# Substitutions in a nanobody directed at a bacterial methylated-DNA--[protein]-cysteine S-methyltransferase

The target was a bacterial methylated-DNA--[protein]-cysteine S-methyltransferase, or possibly one domain of it.

Target sequence: MKNTPKTNFQSTVYAVVSSIPKGCVATYGQVAALAGRPGAARAVGTCMSSNKDTKTVPCHRVVASNGTLAGYAYGEGLSTKKKLLQKEGVSFKLNGTTVDLAVSQWKPKGR

Starting nanobody, numbered sequentially rather than by an antibody scheme: QVQLQESGGGLVQAGGSLRLSCAASGNISSLPFMGWYRQAPGKEREFVAAINSDGNTVYADSVKGRFTISRDNAKNTVYLQMNSLKPEDTAVYYCASGFLKYWGQGTQVTVSS

Folding the sequences together gives this model.
């Protein structure tokens, strides 16, 4: 199976991110691996900043490997991202700014 | 395990329509997404469309407005309705699932000008 071009990677990333359930998060590296390019976490970040359809592609559900909220292009940035995740039932560690990945990280079947 | 079987390909004139089907063995609603990719001769396989378990869809820019992906969970089948076909849509179309783990054999779509 041949690797997809960068344009195809972006579309596959959006399809993967669209599959993250409400109440769960995925890391940038996890999304990259599920989209067929392990190690491409930075490219996933670029795809998230370019996303114009947050209803279909919930980019707020993508976080750094240590659970920190690395960025968000909408509303008031990270405070908006945190509010969305809390509203969806995502668990945060005691510091109030880091997602508890042990509790809230998406564990998709089939991979 | 998941097995995927495509059907519905064929020869069609430009401007015409085709509907592809992908039948899955197993419960398709338990998979995060099902998708269509295509590969033209001498080109890399490219993303076409995907549908997740909640029914959300993602499309390649080149097919938006012309192609519609849908699914029937009772039949474990995903469909690709292809309208306003162009010669550049000519390719083998592959169904994929399990985050690119499972692939069908492909079905040929040929669009004549």
């Amino acid at each position: 199976m041949k690797n997809t071009p960068k344009t195809n990677f972006q579309s596959t990333v959006y399809a993967v991110v669209s599959s993250i359930p409400k109440g769960c998060v995925a890391t940038y590296g996890q999304v990259a691996a599920l989209a067929g390019r392990p190690g491409a976490a930075r490219a996933v970040g670029t795809c998230m900043s370019s996303n114009k359809d947050t209803k279909t592609v919930p980019c707020h559900r993508v976080v750094a490997s240590n659970g920190t909220l690395a960025g968000y292009a909408y509303g008031e940035g990270l405070s908006t991202k945190k509010k969305l995740l809390q509203k969806e039932g995502v668990s945060f560690k005691l510091n109030g700014t880091t997602v508890d990945l042990a509790v809230s990280q998406w564990k998709p079947k089939g991979r | 395990q998941v097995q995927l079987q495509e059907s519905g390909g064929g020869l069609v004139q430009a401007g015409g329509s085709l509907r592809l089907s992908c039948a899955a063995s197993g419960n398709i609603s338990s998979l995060p997404f099902m998708g269509w990719y295509r590969q033209a001769p001498g080109k890399e396989r490219e993303f076409v469309a995907a549908i997740n378990s909640d029914g959300n869809t993602v499309y390649a820019d080149s097919v938006k407005g012309r192609f519609t992906i849908s699914r029937d969970n009772a039949k474990n089948t995903v469909y690709l309705q292809m309208n306003s076909l162009k010669p550049e849509d000519t390719a083998v179309y592959y169904c994929a699932s399990g985050f690119l783990k499972y692939w069908g054999q492909g079905t040929q779509v040929t669009v004549s000008s």

All structures and binding effects described here were predicted by computation, and none was measured.

## Asn52Ser and Leu100Phe

The Asn52Ser/Leu100Phe design was expected to bind far more weakly than its parent, the starting nanobody. In the parent, Asn52 in CDR2 donated a hydrogen bond to the backbone of target Ser18 and rested against target Ser19, while Leu100 in CDR3 grazed target Ala35 and Gly36. The shorter serine may have failed to reach that backbone, but the variant could not be placed reliably on the target, and neither substitution was tested alone. Both were discarded.

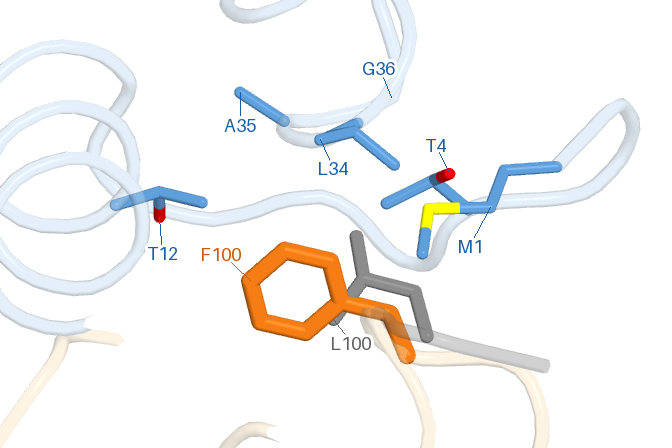
Binder Leu100Phe is shown with target Thr12, Leu34, Ala35 and Gly36, with the old side chain gray, the new one orange and target residues blue. These views use one predicted model apiece and draw its polar contacts as dashes; some don't hold up in repeat predictions, and the text doesn't count them.

## Met34Asp and Leu100Asn

With Met34Asp and Leu100Asn, the binder's predicted affinity fell sharply. Binder Met34 in CDR1 had made no stable contact with the target, and binder Leu100 only a marginal one. Position 34 usually faces the core of a nanobody, so a charge there may have disturbed the fold. No dependable binding geometry emerged, and the parent sequence was retained.

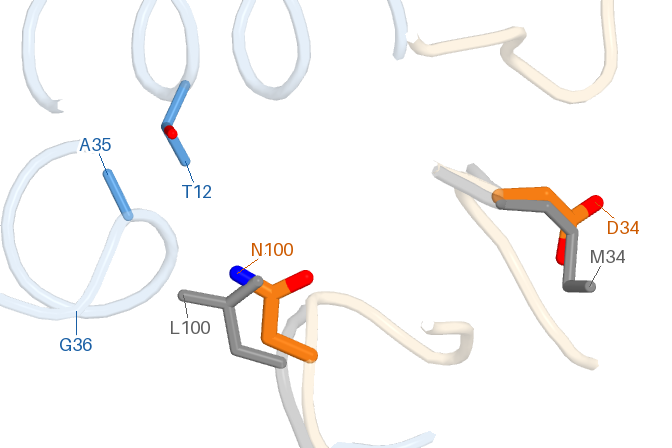
Binder Leu100Asn and Met34Asp are overlaid on the parent pose, with target Thr12, Ala35 and Gly36.

## Asn56Gln and Gly98Tyr

The complex bearing Asn56Gln and Gly98Tyr was modelled as much looser than that of the parent sequence. Binder Asn56 in CDR2 had lightly touched target Ser18 and Thr56, and binder Gly98 in CDR3 had skirted target Gly110 and Arg111. Glycine permits backbone conformations that other residues resist, so tyrosine may have reshaped CDR3. The variant's orientation was too uncertain to confirm this, and the design was dropped.

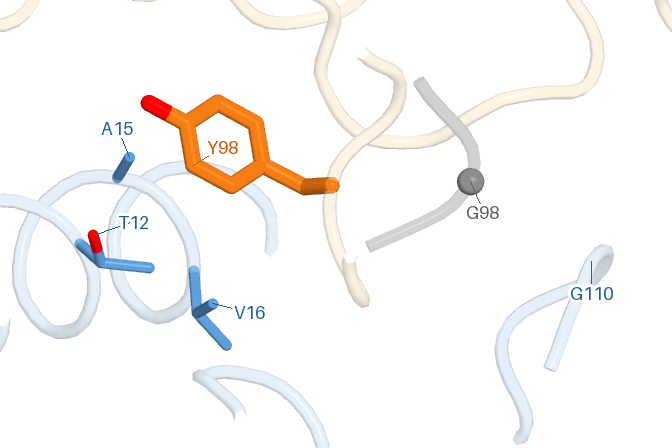
Binder Gly98Tyr is overlaid on the parent pose, with target Thr12, Ala15, Val16 and Gly110.

## Phe33Trp and Gly98Ser

Following Phe33Trp and Gly98Ser, computed binding was severely impaired. Binder Phe33 in CDR1 had lain in slight contact with target Ala15, Val16 and Ser19 on a helix, and binder Gly98 near the target's C-terminus. The variant had no well-defined pose. A larger ring against the helix, lost glycine flexibility or both could have been responsible, and neither substitution was kept.

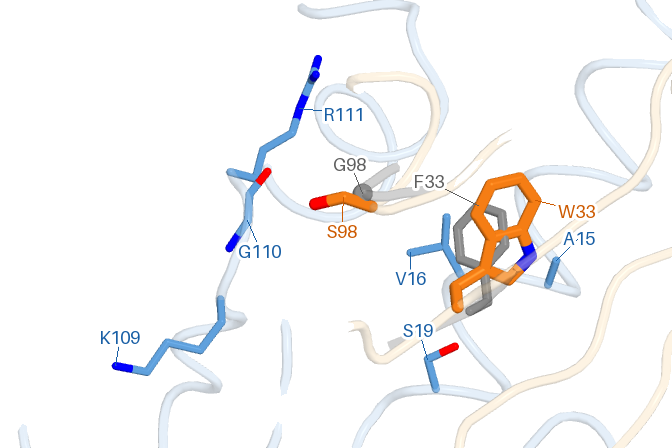
Binder Phe33Trp and Gly98Ser are overlaid on the parent pose, with target Ala15, Val16, Ser19, Gly110 and Arg111.

## Phe33Ser and Phe99Ser

The Phe33Ser/Phe99Ser design was compared with the parent sequence, and its predicted binding was judged worse. Binder Phe99 in CDR3 had nestled among target Val16, Leu34, Trp106, Pro108 and Arg111, with a backbone hydrogen bond to Arg111. A small polar serine would be unlikely to cover this largely nonpolar patch, or to replace binder Phe33 beside the target helix. The new contacts could not be assigned with confidence, and the design was rejected.

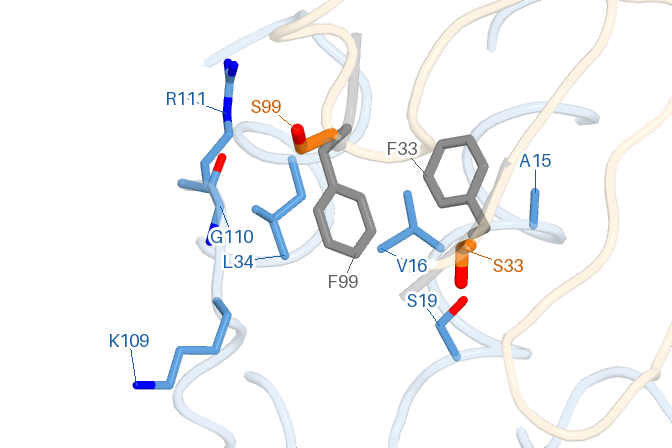
Binder Phe99Ser and Phe33Ser are overlaid on the parent pose, with target Ala15, Val16, Ser19, Leu34 and Arg111.

## Asn52His and Lys101Glu

The Asn52His/Lys101Glu design was predicted to show far weaker binding than the parent sequence. Histidine may have been too bulky to reproduce the hydrogen bond from binder Asn52 to target Ser18. The other substitution reversed the charge of binder Lys101 in CDR3, which had brushed target Gly110 and Arg111. Although glutamate can pair with arginine, no credible complex was obtained, and the parent sequence stood.

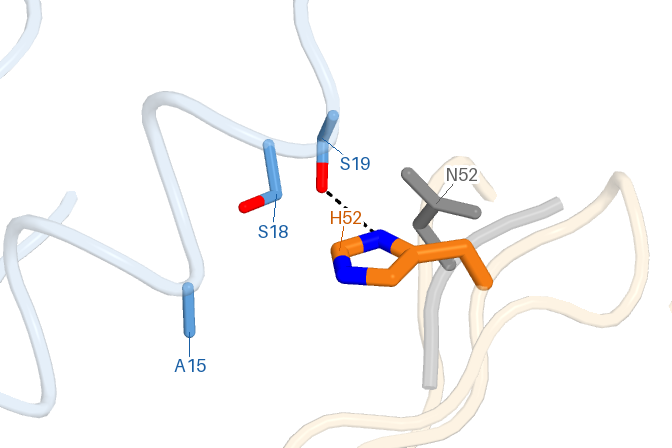
Binder Asn52His is shown with target Ala15, Ser18 and Ser19.

## Val58Thr and Phe99Met

When the binder was modified by Val58Thr and Phe99Met, its computed affinity dropped steeply. Binder Val58 in CDR2 had packed against target Tyr14 and Ala15, a nonpolar contact probably less suited to the hydroxyl of threonine. Methionine kept position 99 hydrophobic but lacked the rigid ring that had met target Val16, Leu34 and Trp106. The variant's placement was unresolved, and it was set aside.

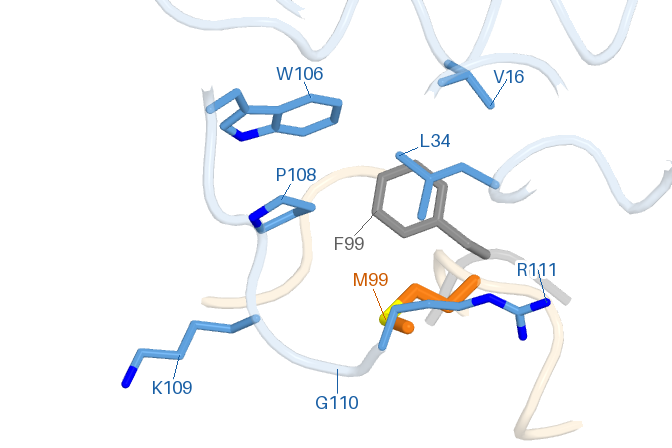
Binder Phe99Met is overlaid on the parent pose, with target Val16, Leu34, Trp106, Pro108 and Arg111.

## Leu100Met

The complex bearing Leu100Met alone was predicted to be looser than that of the parent sequence. Binder Leu100 had only skimmed target Ala35 and Gly36, yet its replacement with a flexible, unbranched side chain of similar size left no trustworthy pose. Such slight contacts did not explain the loss. Leucine was retained.

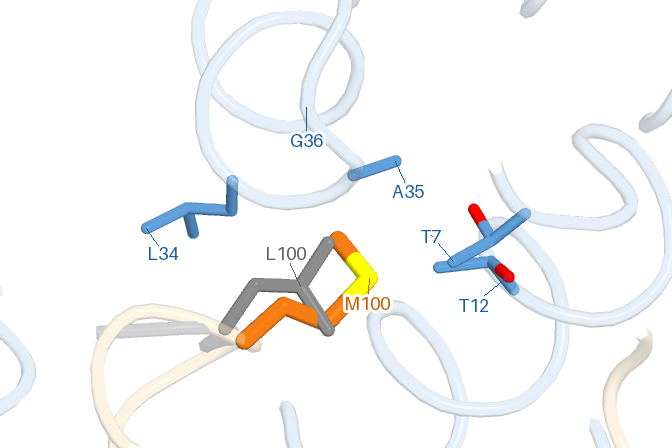
Binder Leu100Met is shown with target Thr12, Leu34, Ala35 and Gly36.

## Leu100Ala

Following Leu100Ala, the modelled complex showed greatly impaired binding. The light contact with target Ala35 and Gly36 again gave way to an uncertain arrangement. The larger penalty for alanine than for methionine suggested that nonpolar bulk mattered here in addition to shape. The substitution was not adopted.

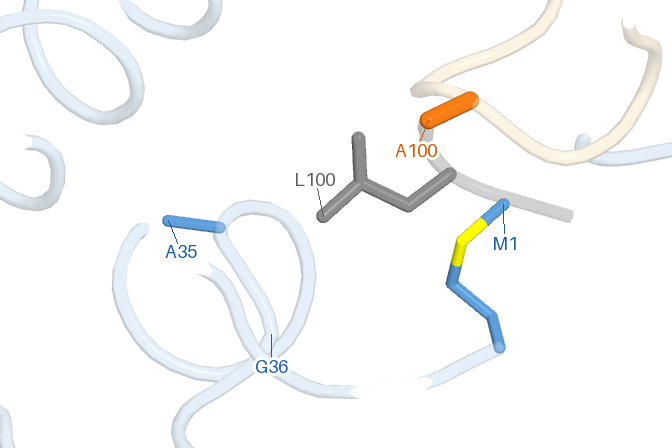
Binder Leu100Ala is shown with target Met1, Ala35 and Gly36.

## Asn56Ala and Val58Ile

Assessed against the parent sequence, the Asn56Ala/Val58Ile design was judged better in predicted binding. Binder Ala56 kept a faint contact with target Thr56 but lost the one asparagine had made with target Ser18. Binder Ile58 lay against target Tyr14 and Ala15, as valine had. Its extra carbon may have filled this nonpolar site more fully, although the effects of the substitutions were not separated. This design became the parent sequence.

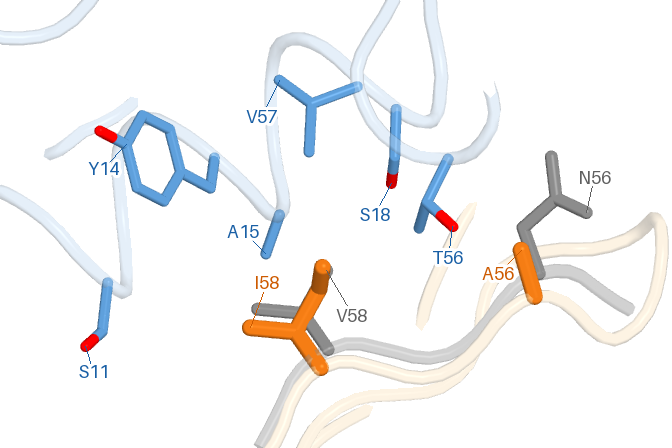
Binder Val58Ile and Asn56Ala are shown with target Tyr14, Ala15, Ser18 and Thr56.

## Tyr59Asp and Gly98Trp

The Tyr59Asp/Gly98Trp design was expected to bind much more weakly than the new parent sequence. Binder position 59 in CDR2 exchanged a glancing contact with target Lys6 for one with Pro5. Binder Trp98 packed against target Thr12, whereas glycine had just reached target Arg111. Elsewhere, binder Ser30 lost its packing with target Lys109, as did binder Phe99 with target Pro108. The indole may have gained its contact by displacing the binder from the target's C-terminal loop. Neither substitution was kept.

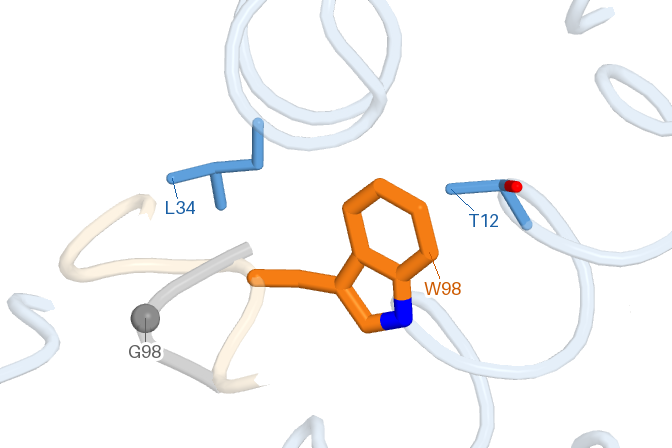
Binder Gly98Trp is shown with target Thr12 and Leu34, with the parent overlaid on the new pose.

## Pro32Gly

With Pro32Gly in CDR1, the binder's predicted affinity rose. Proline had rested against target Trp106, whereas glycine made only slight contact with target Ser19, so the contacts did not account for the gain. Release of the backbone constraint imposed by proline may have let CDR1 settle more favorably. Gly32 was carried forward in the parent sequence.

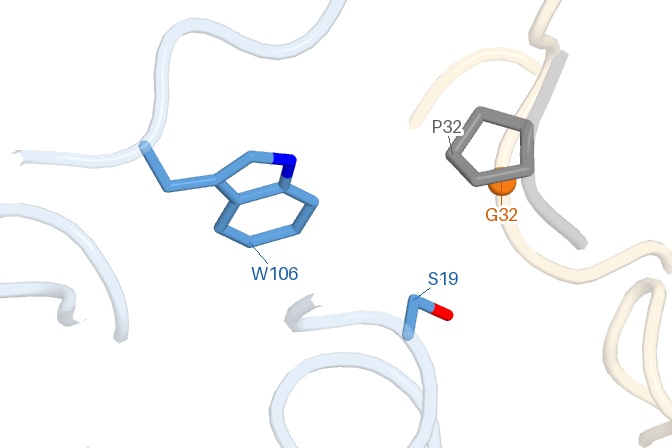
Binder Pro32Gly is shown with target Ser19 and Trp106.

## Ser30Glu and Ala56Asn

The complex bearing Ser30Glu and the reversion Ala56Asn was modelled as tighter than that of the parent sequence. Binder Ser30 in CDR1 had packed against target Lys109, and Glu30 extended this contact to target Gly110. A longer, acidic side chain plausibly suited this basic tail, although no salt bridge was seen there and the substitution was not tested alone. Binder position 56 remained in marginal contact with target Thr56.

Elsewhere, binder Lys101 gained a hydrogen bond to the backbone of target Gly110 and binder Phe47 gained packing with target Asn8, while binder Ile58 lost its packing with target Ala15. The design became the parent sequence.

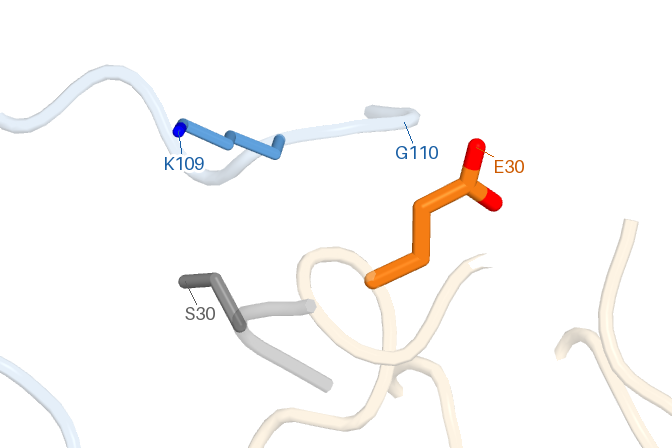
Binder Ser30Glu is shown with target Lys109 and Gly110, with the parent overlaid on the new pose.

## Phe33Trp

Following Phe33Trp alone, predicted binding deteriorated markedly. In this parent, binder Phe33 sat against target Ala15 and Val16, whereas the tryptophan variant could not be positioned with confidence. The helix face probably accommodated a phenyl ring better than the larger indole. Phenylalanine was retained.

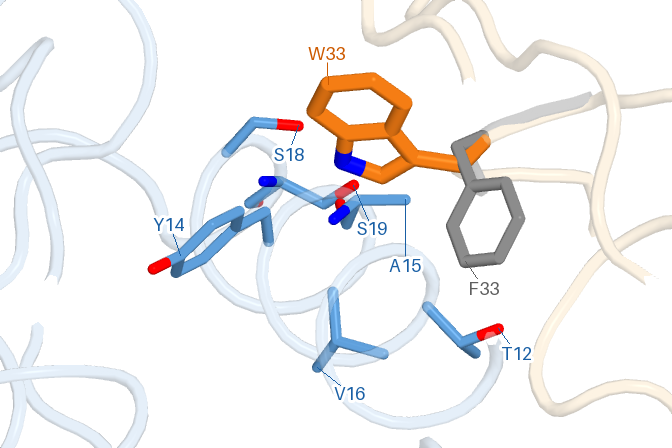
Binder Phe33Trp is overlaid on the parent pose, with target Thr12, Ala15, Val16 and Ser19.

## Tyr59Arg and Phe99Leu

The Tyr59Arg/Phe99Leu design was weighed against the parent sequence, and its computed binding was worse. Binder Arg59 lost the slight contact of tyrosine with target Lys6, which may have repelled the new positive charge. Binder Leu99 still met target Val16, Leu34, Trp106 and Arg111, traded Ser19 for Pro108, and formed a backbone hydrogen bond to Arg111, as did binder Gly98. Binder Ile58 regained target Ala15, while binder Phe47 lost its packing with target Asn8. These mixed changes gave no clear explanation, and the design was discarded.

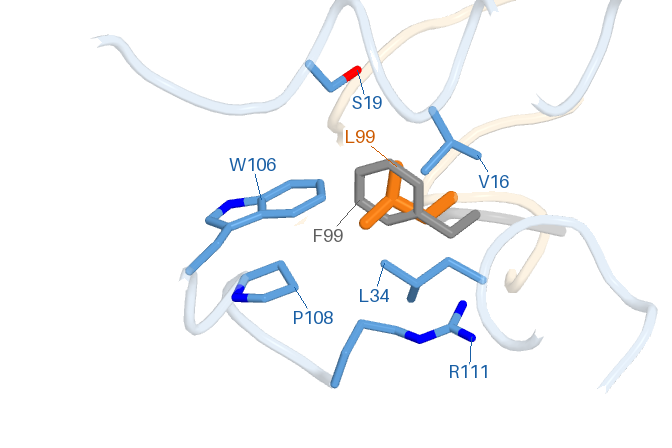
Binder Phe99Leu is shown with target Val16, Ser19, Leu34, Trp106, Pro108 and Arg111.

## Ile58Gln and Leu100Ile

The Ile58Gln/Leu100Ile design was predicted to bind far less tightly than the parent sequence. Binder Gln58 kept the contact with target Tyr14 and added Ala15, while binder Ile100 kept the packing leucine now made with target Thr12 and Ala35 and added Gly36. Broader contact therefore did not ensure a better result. A polar amide at a nonpolar site, or β-branching within CDR3, may have been costly. The parent sequence was unchanged.

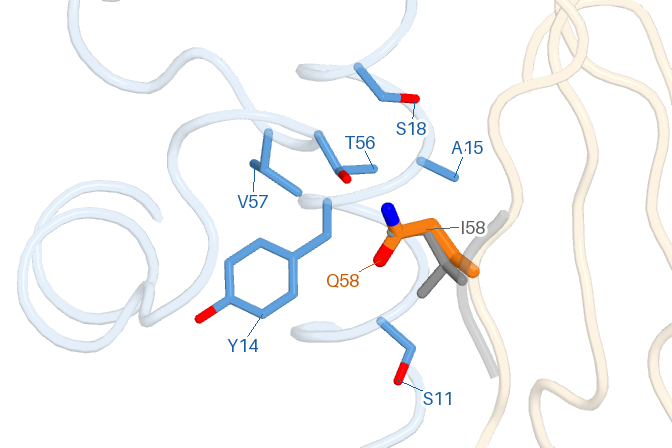
Binder Ile58Gln is shown with target Ser11, Tyr14, Ala15 and Ser18.

## Ile58Gln and Leu100Tyr

When Ile58Gln was combined with Leu100Tyr, modelled affinity fell sharply. Binder Ile58 had lain against target Tyr14, and binder Leu100 against target Thr12 and Ala35, but the variant had no reliable binding mode. Both substitutions put longer, more polar side chains where aliphatic ones had apparently fitted, and neither was adopted.

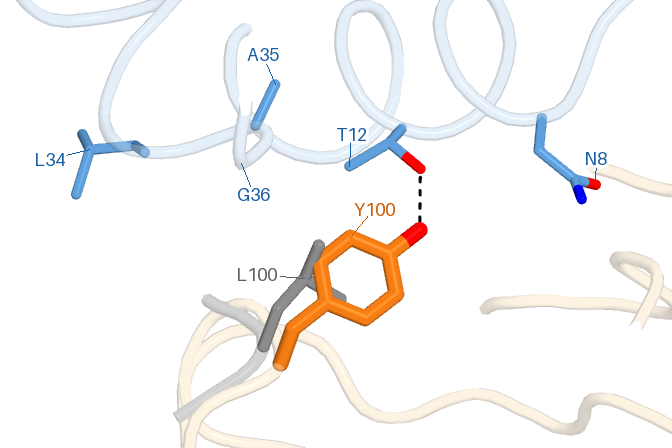
Binder Leu100Tyr is shown with target Asn8, Thr12, Leu34, Ala35 and Gly36.

## Leu100Gln and Lys101Pro

Following Leu100Gln and Lys101Pro, the complex showed severely impaired predicted binding. Glutamine probably suited target Thr12 and Ala35 less well than leucine. Proline could not donate the hydrogen bond that binder Lys101 had made to the backbone of target Gly110, and may also have distorted CDR3. No convincing pose was available to distinguish these effects, and the design was rejected.

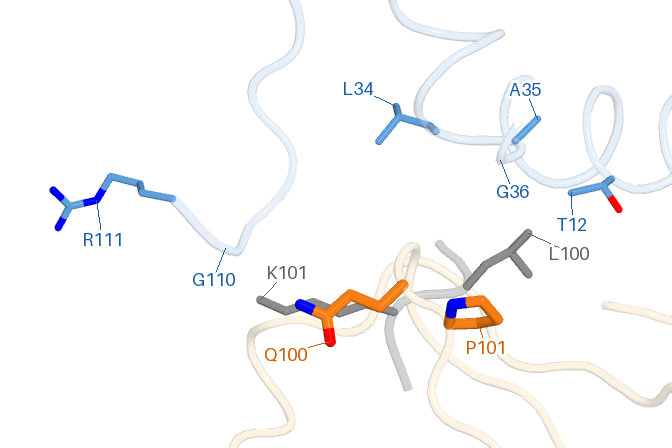
Binder Leu100Gln and Lys101Pro are shown with target Thr12, Ala35, Gly110 and Arg111.

## Final design: Ser30Glu, Pro32Gly and Val58Ile

The best design carried Ser30Glu, Pro32Gly and Val58Ile, with position 56 restored to asparagine. It was predicted to bind far better than the starting nanobody, and its interface was modelled with confidence.

Final sequence: QVQLQESGGGLVQAGGSLRLSCAASGNISELGFMGWYRQAPGKEREFVAAINSDGNTIYADSVKGRFTISRDNAKNTVYLQMNSLKPEDTAVYYCASGFLKYWGQGTQVTVSS

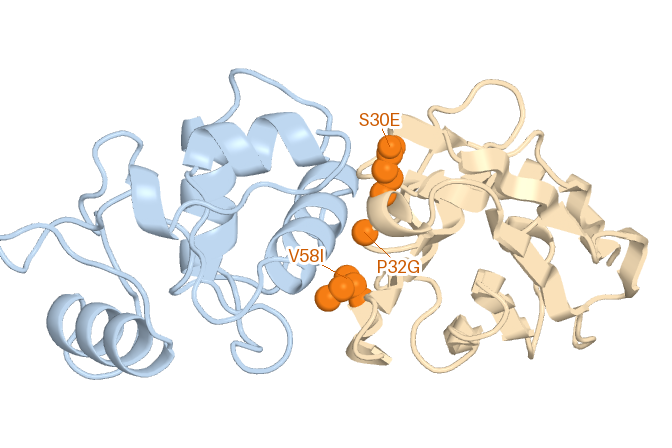
The whole final complex is shown with the target pale blue, the binder pale orange and the side chains that differ from the start as orange spheres.

The predictions favored a binder with closely fitted hydrophobic side chains: Phe99 against target Val16, Ser19, Leu34, Trp106 and Arg111, Phe33 against target Ala15 and Val16, Leu100 against target Thr12 and Ala35, and Ile58 against target Tyr14. Around these, they favored a flexible Gly32, Glu30 beside target Lys109 and Gly110, and the hydrogen-bond donors Asn52 and Lys101 at the backbones of target Ser18 and Gly110, respectively.

The binder's framework also contributed, although these residues were never varied. Tyr37 hydrogen-bonded to target Thr12, Phe47 engaged target Asn8 and Ser11, and Asp61 met target Pro5 and formed a salt bridge with target Lys6.

The clearest substitutions to avoid, each tested alone, were tryptophan at binder position 33 and methionine or alanine at 100. On the weaker evidence of paired substitutions, the predictions also disfavored polar residues at binder position 58, aspartate at 34, the other residues tried at 33 and 100, and the tested replacements of Asn52, Tyr59, Gly98, Phe99 and Lys101.